Researcher: The target is a PH domain-containing protein from Flavobacterium: MNYSENHIFTYIVEFRGGTYCTQVHAENVEASISKWLDNIKKEKNEIMFLGDKTIHALECQINSPIYPPTQLDRLKNIWFLSLNSKSGSFSINIVKTSNS

The starting design is a 94-residue minibinder: MRIDVPAGNPNLTVTVELKKGKENDIVHAKVALDYNGDEARFFIIVDKKKATLESLKEELREAIEKYASDFEKYKEAERLVPEALAKAILEALS

Co-folded model of the target and the binder:
């Protein structure tokens, strides 16, 4: 029997003037990023201007760990993540919303 | 913090929003370019302890080329924005 910690991370995403929120389950904030991307691929028609080229640009950035999520000063369980695409930038606040 | 940056063309609106962690020297600079409703947006990541005017200018030029090449005033932005924006960012972080 395999046991792993699974936490809930809430993604608050700003893109082209819209705000899009979702939740993902992951072991840690770094692992949550790919889970978030998987979710938005399933919902790409729900987010305006989110096409295949934009999704590819996001995939390239999260697979190249140059800029990991930045923890906000003196705040617990909150990170900020910035991603670029030709269709616009993604300003992402990530909040761990499960109790540990 | 949001800053309007004069870039030498009054119809080219340049803004930057800085988001920083107090315990980290890393700042996320969210840039918006606008010309008559045509818009380009991108981030650069600034390390306060390593950034210089010239390093920021080059980073901004590269970001404009990569993420704003479809912007109507792309060539003008590439020419004018890097220096003006790099100066504004450094002044705001000083």
């Amino acid at each position: 029997m395999n046991y792993s910690e699974n936490h809930i991370f809430t993604y608050i995403v700003e893109f082209r003037g819209g705000t899009y929120c979702t939740q993902v389950h992951a072991e840690n904030v770094e692992a949550s990023i790919s889970k978030w991307l998987d979710n938005i691929k399933k919902e790409k028609n729900e987010i305006m201007f989110l096409g295949d080229k934009t999704i590819h640009a996001l995939e390239c950035q999260i697979n190249s760990p140059i800029y990991p999520p930045t923890q906000l000063d003196r705040l617990k369980n909150i990170w900020f993540l910035s991603l670029n695409s030709k269709s616009g930038s993604f300003s992402i606040n990530i909040v761990k919303t499960s109790n540990s | 913090m949001r800053i309007d940056v004069p870039a030498g063309n009054p119809n080219l609106t340049v803004t930057v929003e800085l988001k920083k962690g107090k315990e980290n020297d890393i700042v996320h600079a969210k840039v918006a370019l606008d010309y008559n409703g045509d818009e380009a947006r991108f981030f650069i990541i600034v390390d306060k302890k390593k950034a210089t005017l010239e390093s920021l200018k080059e980073e901004l030029r590269e970001a404009i080329e990569k993420y704003a090449s479809d912007f109507e005033k792309y060539k003008e932005a590439e020419r004018l924005v890097p220096e003006a924006l790099a100066k504004a960012i450094l002044e705001a972080l000083s």

Where do they meet?

Modeller: The binder's sheet lies against target strand residues F80, S82, N84, S89 and S91, flanked by target loops bearing T70 to R74 and K86. All structures and outcomes here are computed, not measured, and real binding may differ.

Researcher: Binder Y67, in the first helix, rests against target N84 and S85. What does Y67T do?

Modeller: Predicted affinity falls sharply, and no reliable bound arrangement emerges. Threonine is probably too short to cover the surface the ring reaches.

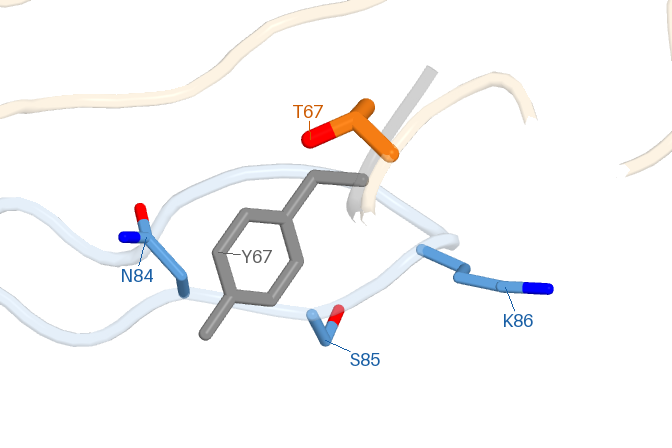
Y67T laid onto the earlier pose, with the old side chain gray, the new one orange and target N84, S85 and K86 blue. Throughout, dashed lines are the polar contacts of just the one model drawn; a bond that most other predictions lack is treated as absent in the text.

Researcher: And F43D/Y67F? Binder F43, on the fourth strand, touches target S82, S89, F90 and S91, with a backbone hydrogen bond to N84.

Modeller: This is a far poorer predicted binder, with no dependable placement. Burying a charge at 43 may be costly, but the two changes cannot be separated.

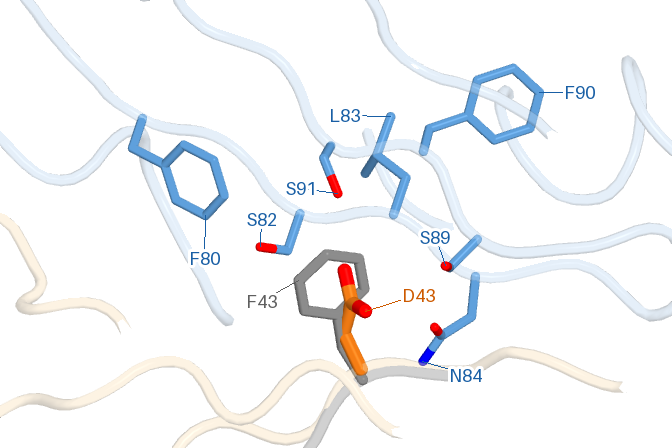
F43D superimposed on the earlier pose, near target S82, N84, S89 and S91.

Researcher: Binder R41, on the same strand, only grazes target S85, G88 and S89. What about R41D?

Modeller: Computed binding goes up, making this the best design so far. D41 hydrogen-bonds to both the backbone and side chain of target S89, which a short acceptor seems to suit better than a long arginine.

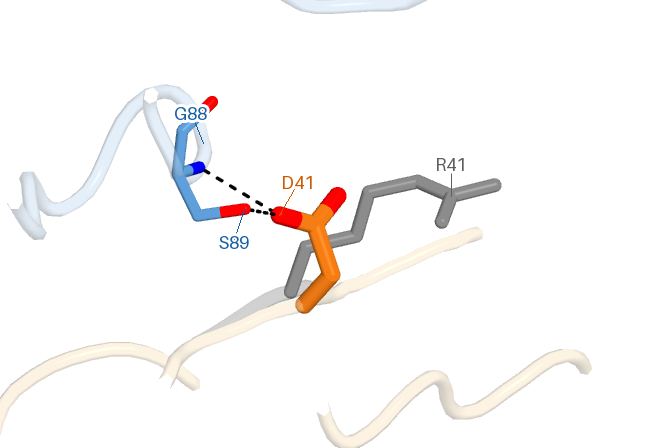
R41D beside target G88 and S89.

Researcher: With D41 kept, what does H28N do? Binder H28, on the third strand, hydrogen-bonds to target T70 and S82 and lies against F80.

Modeller: The modelled interface deteriorates badly. N28 still touches target F80 but makes neither hydrogen bond, suggesting that polarity is not enough without histidine's reach and shape.

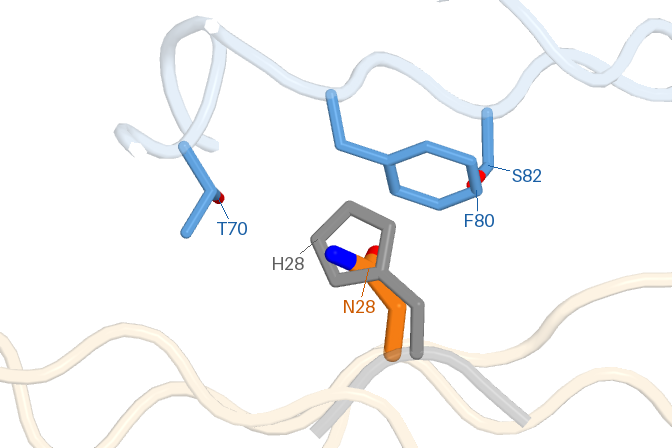
H28N with target T70, F80 and S82.

Researcher: How about K22I/H28L/K66W? Besides H28, it replaces binder K22, a loop residue with packing and a backbone hydrogen bond to target Q71, and binder K66, which brushes target K86.

Modeller: It is predicted to impair binding severely, leaving the pose uncertain. Leucine cannot make histidine's hydrogen bonds, which fits H28N, though the other changes may contribute.

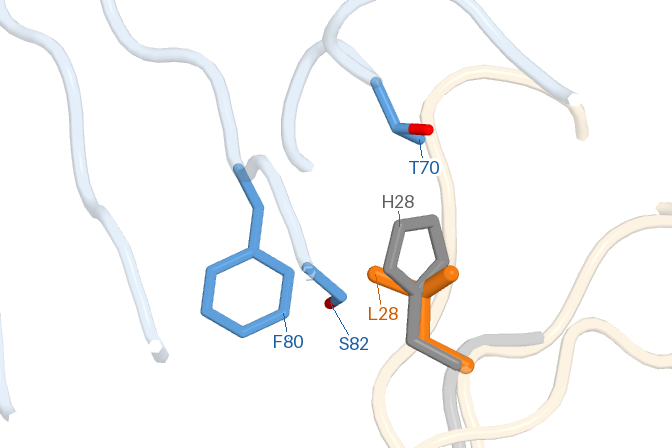
H28L placed on the earlier pose, facing target T70, F80 and S82.

Researcher: D41Y/F43M replaces both the aspartate bonded to target S89 and the nearby ring. What follows?

Modeller: Computed binding drops steeply, with no convincing complex to inspect. Losing the aspartate's bonds and the flat ring together could explain it, but neither change is isolated.

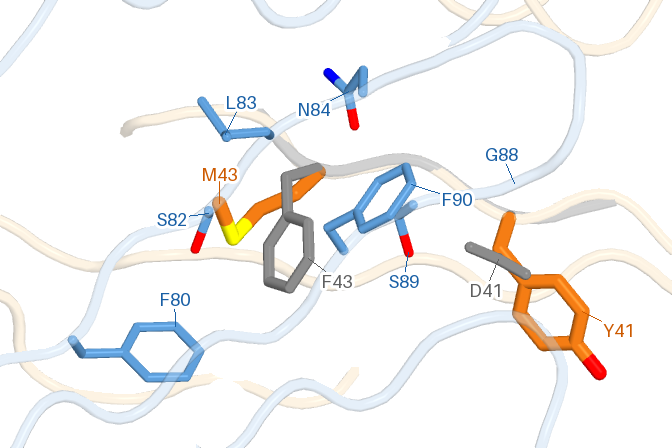
D41Y/F43M overlaid on the earlier pose, by target F80, S82, N84 and S89.

Researcher: What of G21N/N24H/F43Q? In the binder's loop, G21 skims target T70, Q71 and D73, and N24 skims target D73. Binder F43 covers the target strands.

Modeller: Predicted affinity is about level, so the changes are not kept. Q43 retains the backbone bond to target N84 and adds hydrogen bonds to S89 and S91. Binder N21 bonds to the backbone of target Q71 as binder K22 lets go. New polar contacts may offset lost packing.

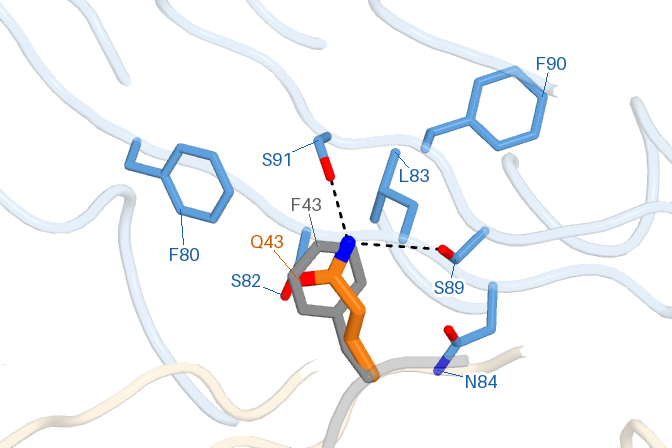
F43Q among target F80, S82, N84, S89 and S91.

Researcher: G21A/N36K changes that glycine again, along with binder N36, a loop residue without lasting target contact. How does it fare?

Modeller: The modelled interface improves, and both changes carry forward. A21 lightly touches target Q71 and D73, while binder K22 shifts its packing from the former to the latter. Binder K36 makes no steady contact. Alanine might stiffen the loop, but either change could be responsible.

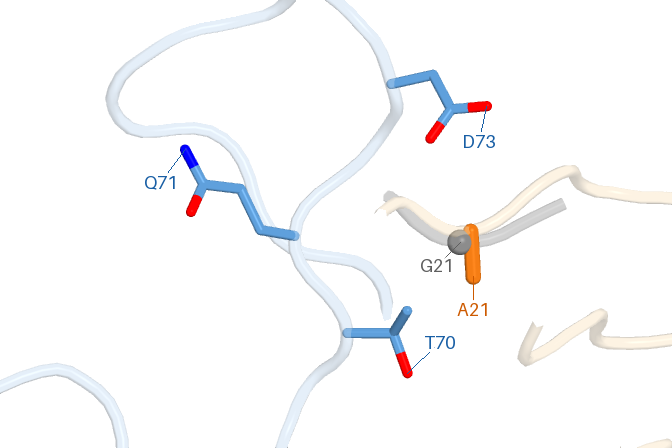
G21A near target T70, Q71 and D73.

Researcher: Binder Y67 now lies against target N84, S85 and K86. What happens with Y67Q?

Modeller: Predicted affinity falls. Q67 keeps only a faint contact with target S85. As with threonine, the missing broad ring is the likely cause.

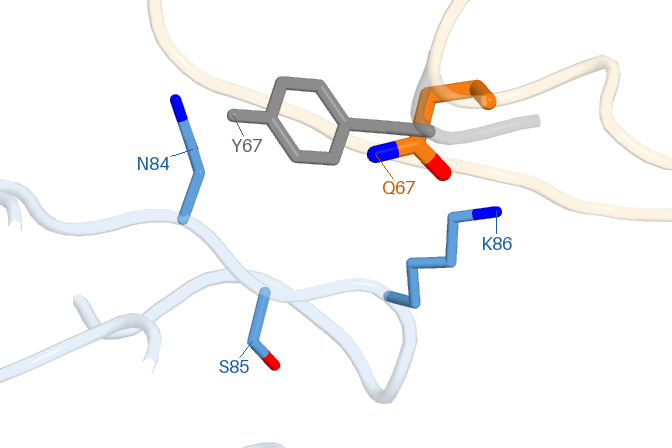
Y67Q alongside target N84, S85 and K86.

Researcher: And A21R/K66I? The old residues make only glancing contacts, A21 with target Q71 and D73, and K66 with target K86.

Modeller: Computed binding is essentially unchanged, and the best design so far stands. R21 just reaches target D73 without a salt bridge, and I66 remains marginal at target K86. Both side chains may be too peripheral to add much.

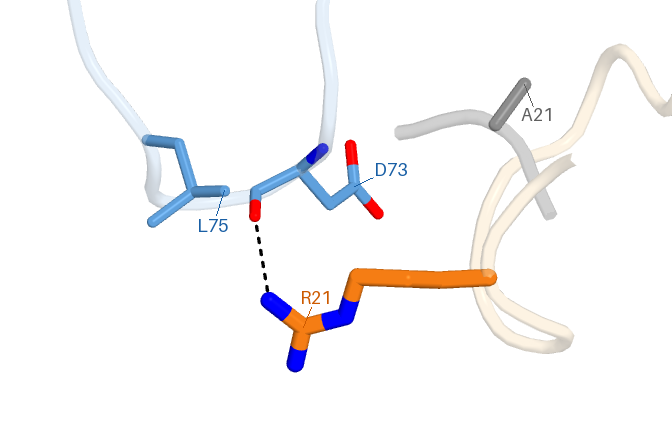
A21R near target D73 and L75, with the old binder laid onto the new pose.

Researcher: What about D41S/F43Y/Y67M? That alters the aspartate at target S89, the ring across the target strands and the ring at target N84 to K86.

Modeller: It is a poorer predicted binder. S41 bonds to target S89 but no longer to its backbone, Y43 keeps its packing and adds a bond to target S91, and M67 loses touch with target K86. The losses plausibly outweigh the added bond.

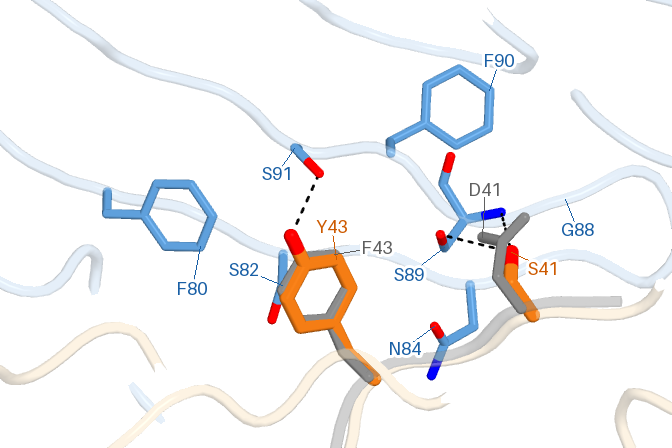
D41S/F43Y with target F80, S82, N84, S89 and S91.

Researcher: Binder K73 sits in a loop with no persistent target contact. What does K73G do?

Modeller: It is predicted to improve binding and is kept. G73 makes no steady contact either, but binder S69 gains a hydrogen bond to target K86, while binder H28 loses packing against target S82. Glycine may let the loop settle differently, though direct contacts do not explain the gain.

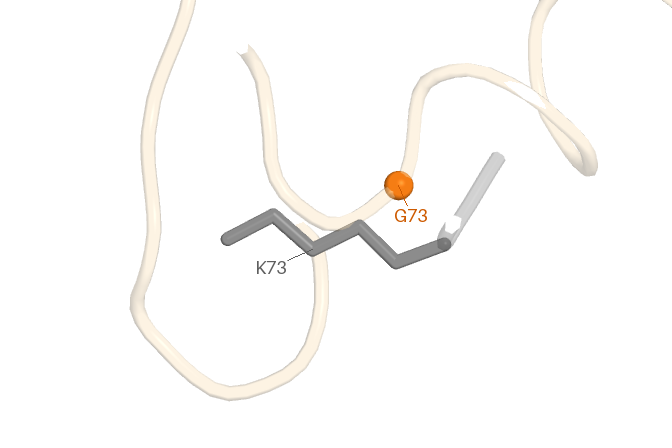
K73G in the binder, with no target residue close enough to draw.

Researcher: How does A21G/A51V/P82R compare? Binder A21 now rests on target T70. Binder A51, in a loop, and P82, in the second helix, have no stable target contacts.

Modeller: Computed binding goes down. G21 only skims the target loop, although binder K22 regains its contacts with target Q71, and V51 and R82 stay off the interface. This fits glycine loosening the binder's loop, but the other changes could also affect the fold.

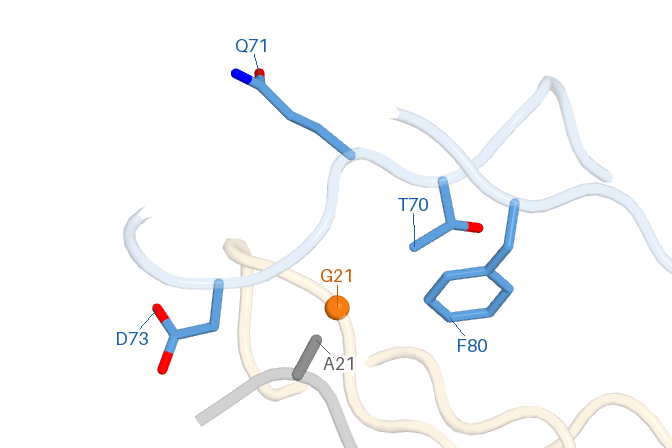
A21G beside target T70, Q71, D73 and F80.

Researcher: And F42S/F43K/K66F? Binder F43 spans the target strands, its neighbour F42 grazes target N84 and S89, and binder K66 grazes target K86.

Modeller: Predicted affinity plunges, and the binder finds no trustworthy position. Lysine may bury a charge at 43, and serine at 42 may weaken the binder's own packing, but their shares are unknown.

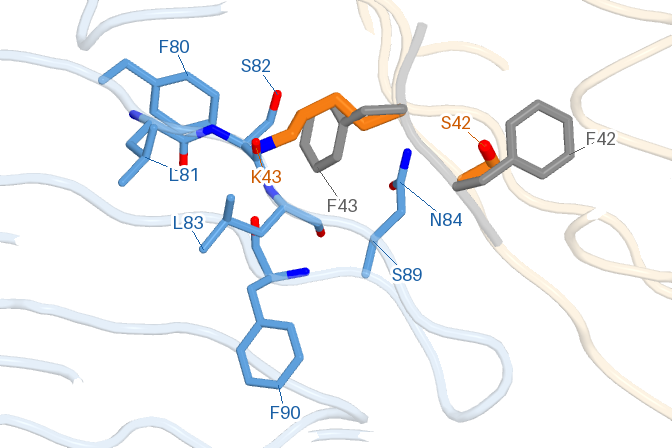
F42S/F43K set onto the earlier pose, against target F80, S82, N84 and S89.

Researcher: What does E23D/Y67W/E72A give? Binder loop residue E23 hardly reaches target D73 and R74, binder Y67 lies on target N84 and S85, and binder loop residue E72 has no regular contact.

Modeller: Predicted affinity rises, so this becomes the best design so far. W67 keeps tyrosine's contacts and extends to target helix residues A57 and Q61. D23 forms a salt bridge with target R74 and a backbone hydrogen bond to target D73, despite their like charges. The larger ring and the salt bridge are both plausible contributors.

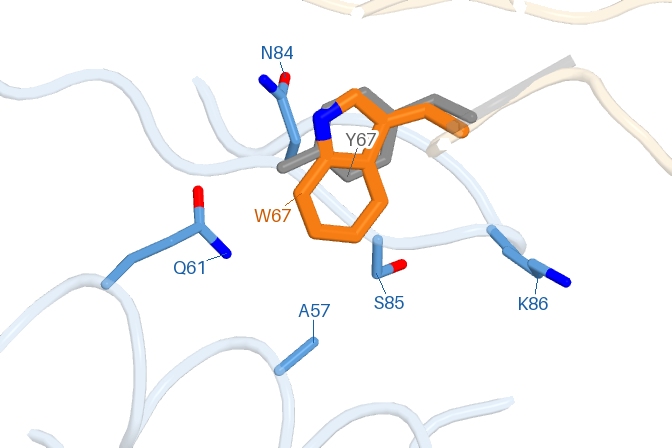
Y67W with target A57, Q61, N84, S85 and K86.

Researcher: On that design, what about H28Y? The histidine still bonds to target T70 and S82 and lies against T70 and F80.

Modeller: The modelled interface deteriorates. Y28 touches all three but hydrogen-bonds only to T70. The salt bridges from binder D23 to target R74 and from binder D70 to target K86 also vanish, so the bulkier ring may shift the binder.

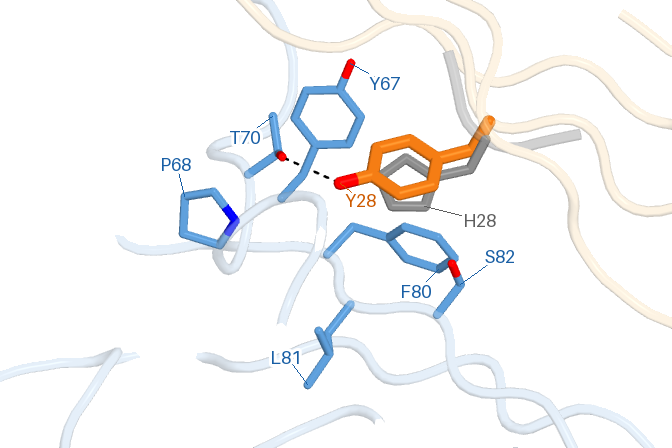
H28Y among target Y67, T70, F80 and S82.

Researcher: Which design is best overall?

Modeller: The one carrying G21A/E23D/N36K/R41D/Y67W/E72A/K73G is a far better predicted binder than the start, with a confidently modelled interface. Its sequence is: MRIDVPAGNPNLTVTVELKKAKDNDIVHAKVALDYKGDEADFFIIVDKKKATLESLKEELREAIEKWASDFAGYKEAERLVPEALAKAILEALS

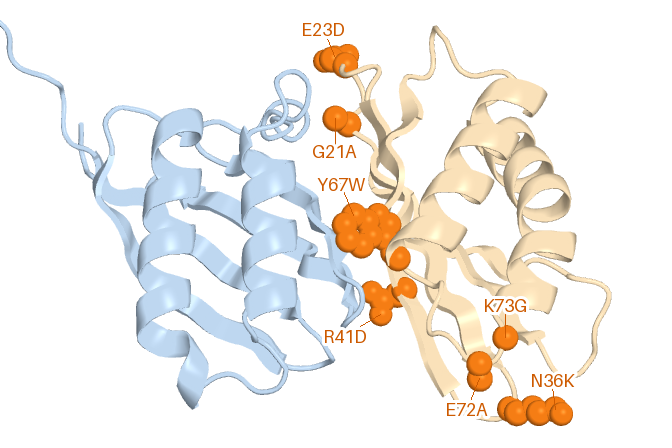
The whole final complex, with the target pale blue, the binder pale orange and side chains that differ from the start as orange spheres.

Researcher: So what does this target want from a binder?

Modeller: The predictions favor histidine at binder position 28, bridging target T70 and S82, and aspartate at 41, bonded to target S89. Single changes support both. At binder 43 they favor an uncharged side chain across the target strands: phenylalanine serves, and glutamine is tolerated in one combination. At binder 67 they favor a large aromatic against target N84 and S85, with tryptophan also reaching the target helix, though its benefit is never isolated.

Around the edge, the favored design pairs binder D23 with target R74, and binder S69 and D70 with target K86, with glycine at binder 73 apparently helping indirectly. The predictions argue against asparagine or tyrosine at 28 and threonine or glutamine at 67. Less certainly, since other changes accompany them, they also disfavor leucine at 28 and either charge at 43.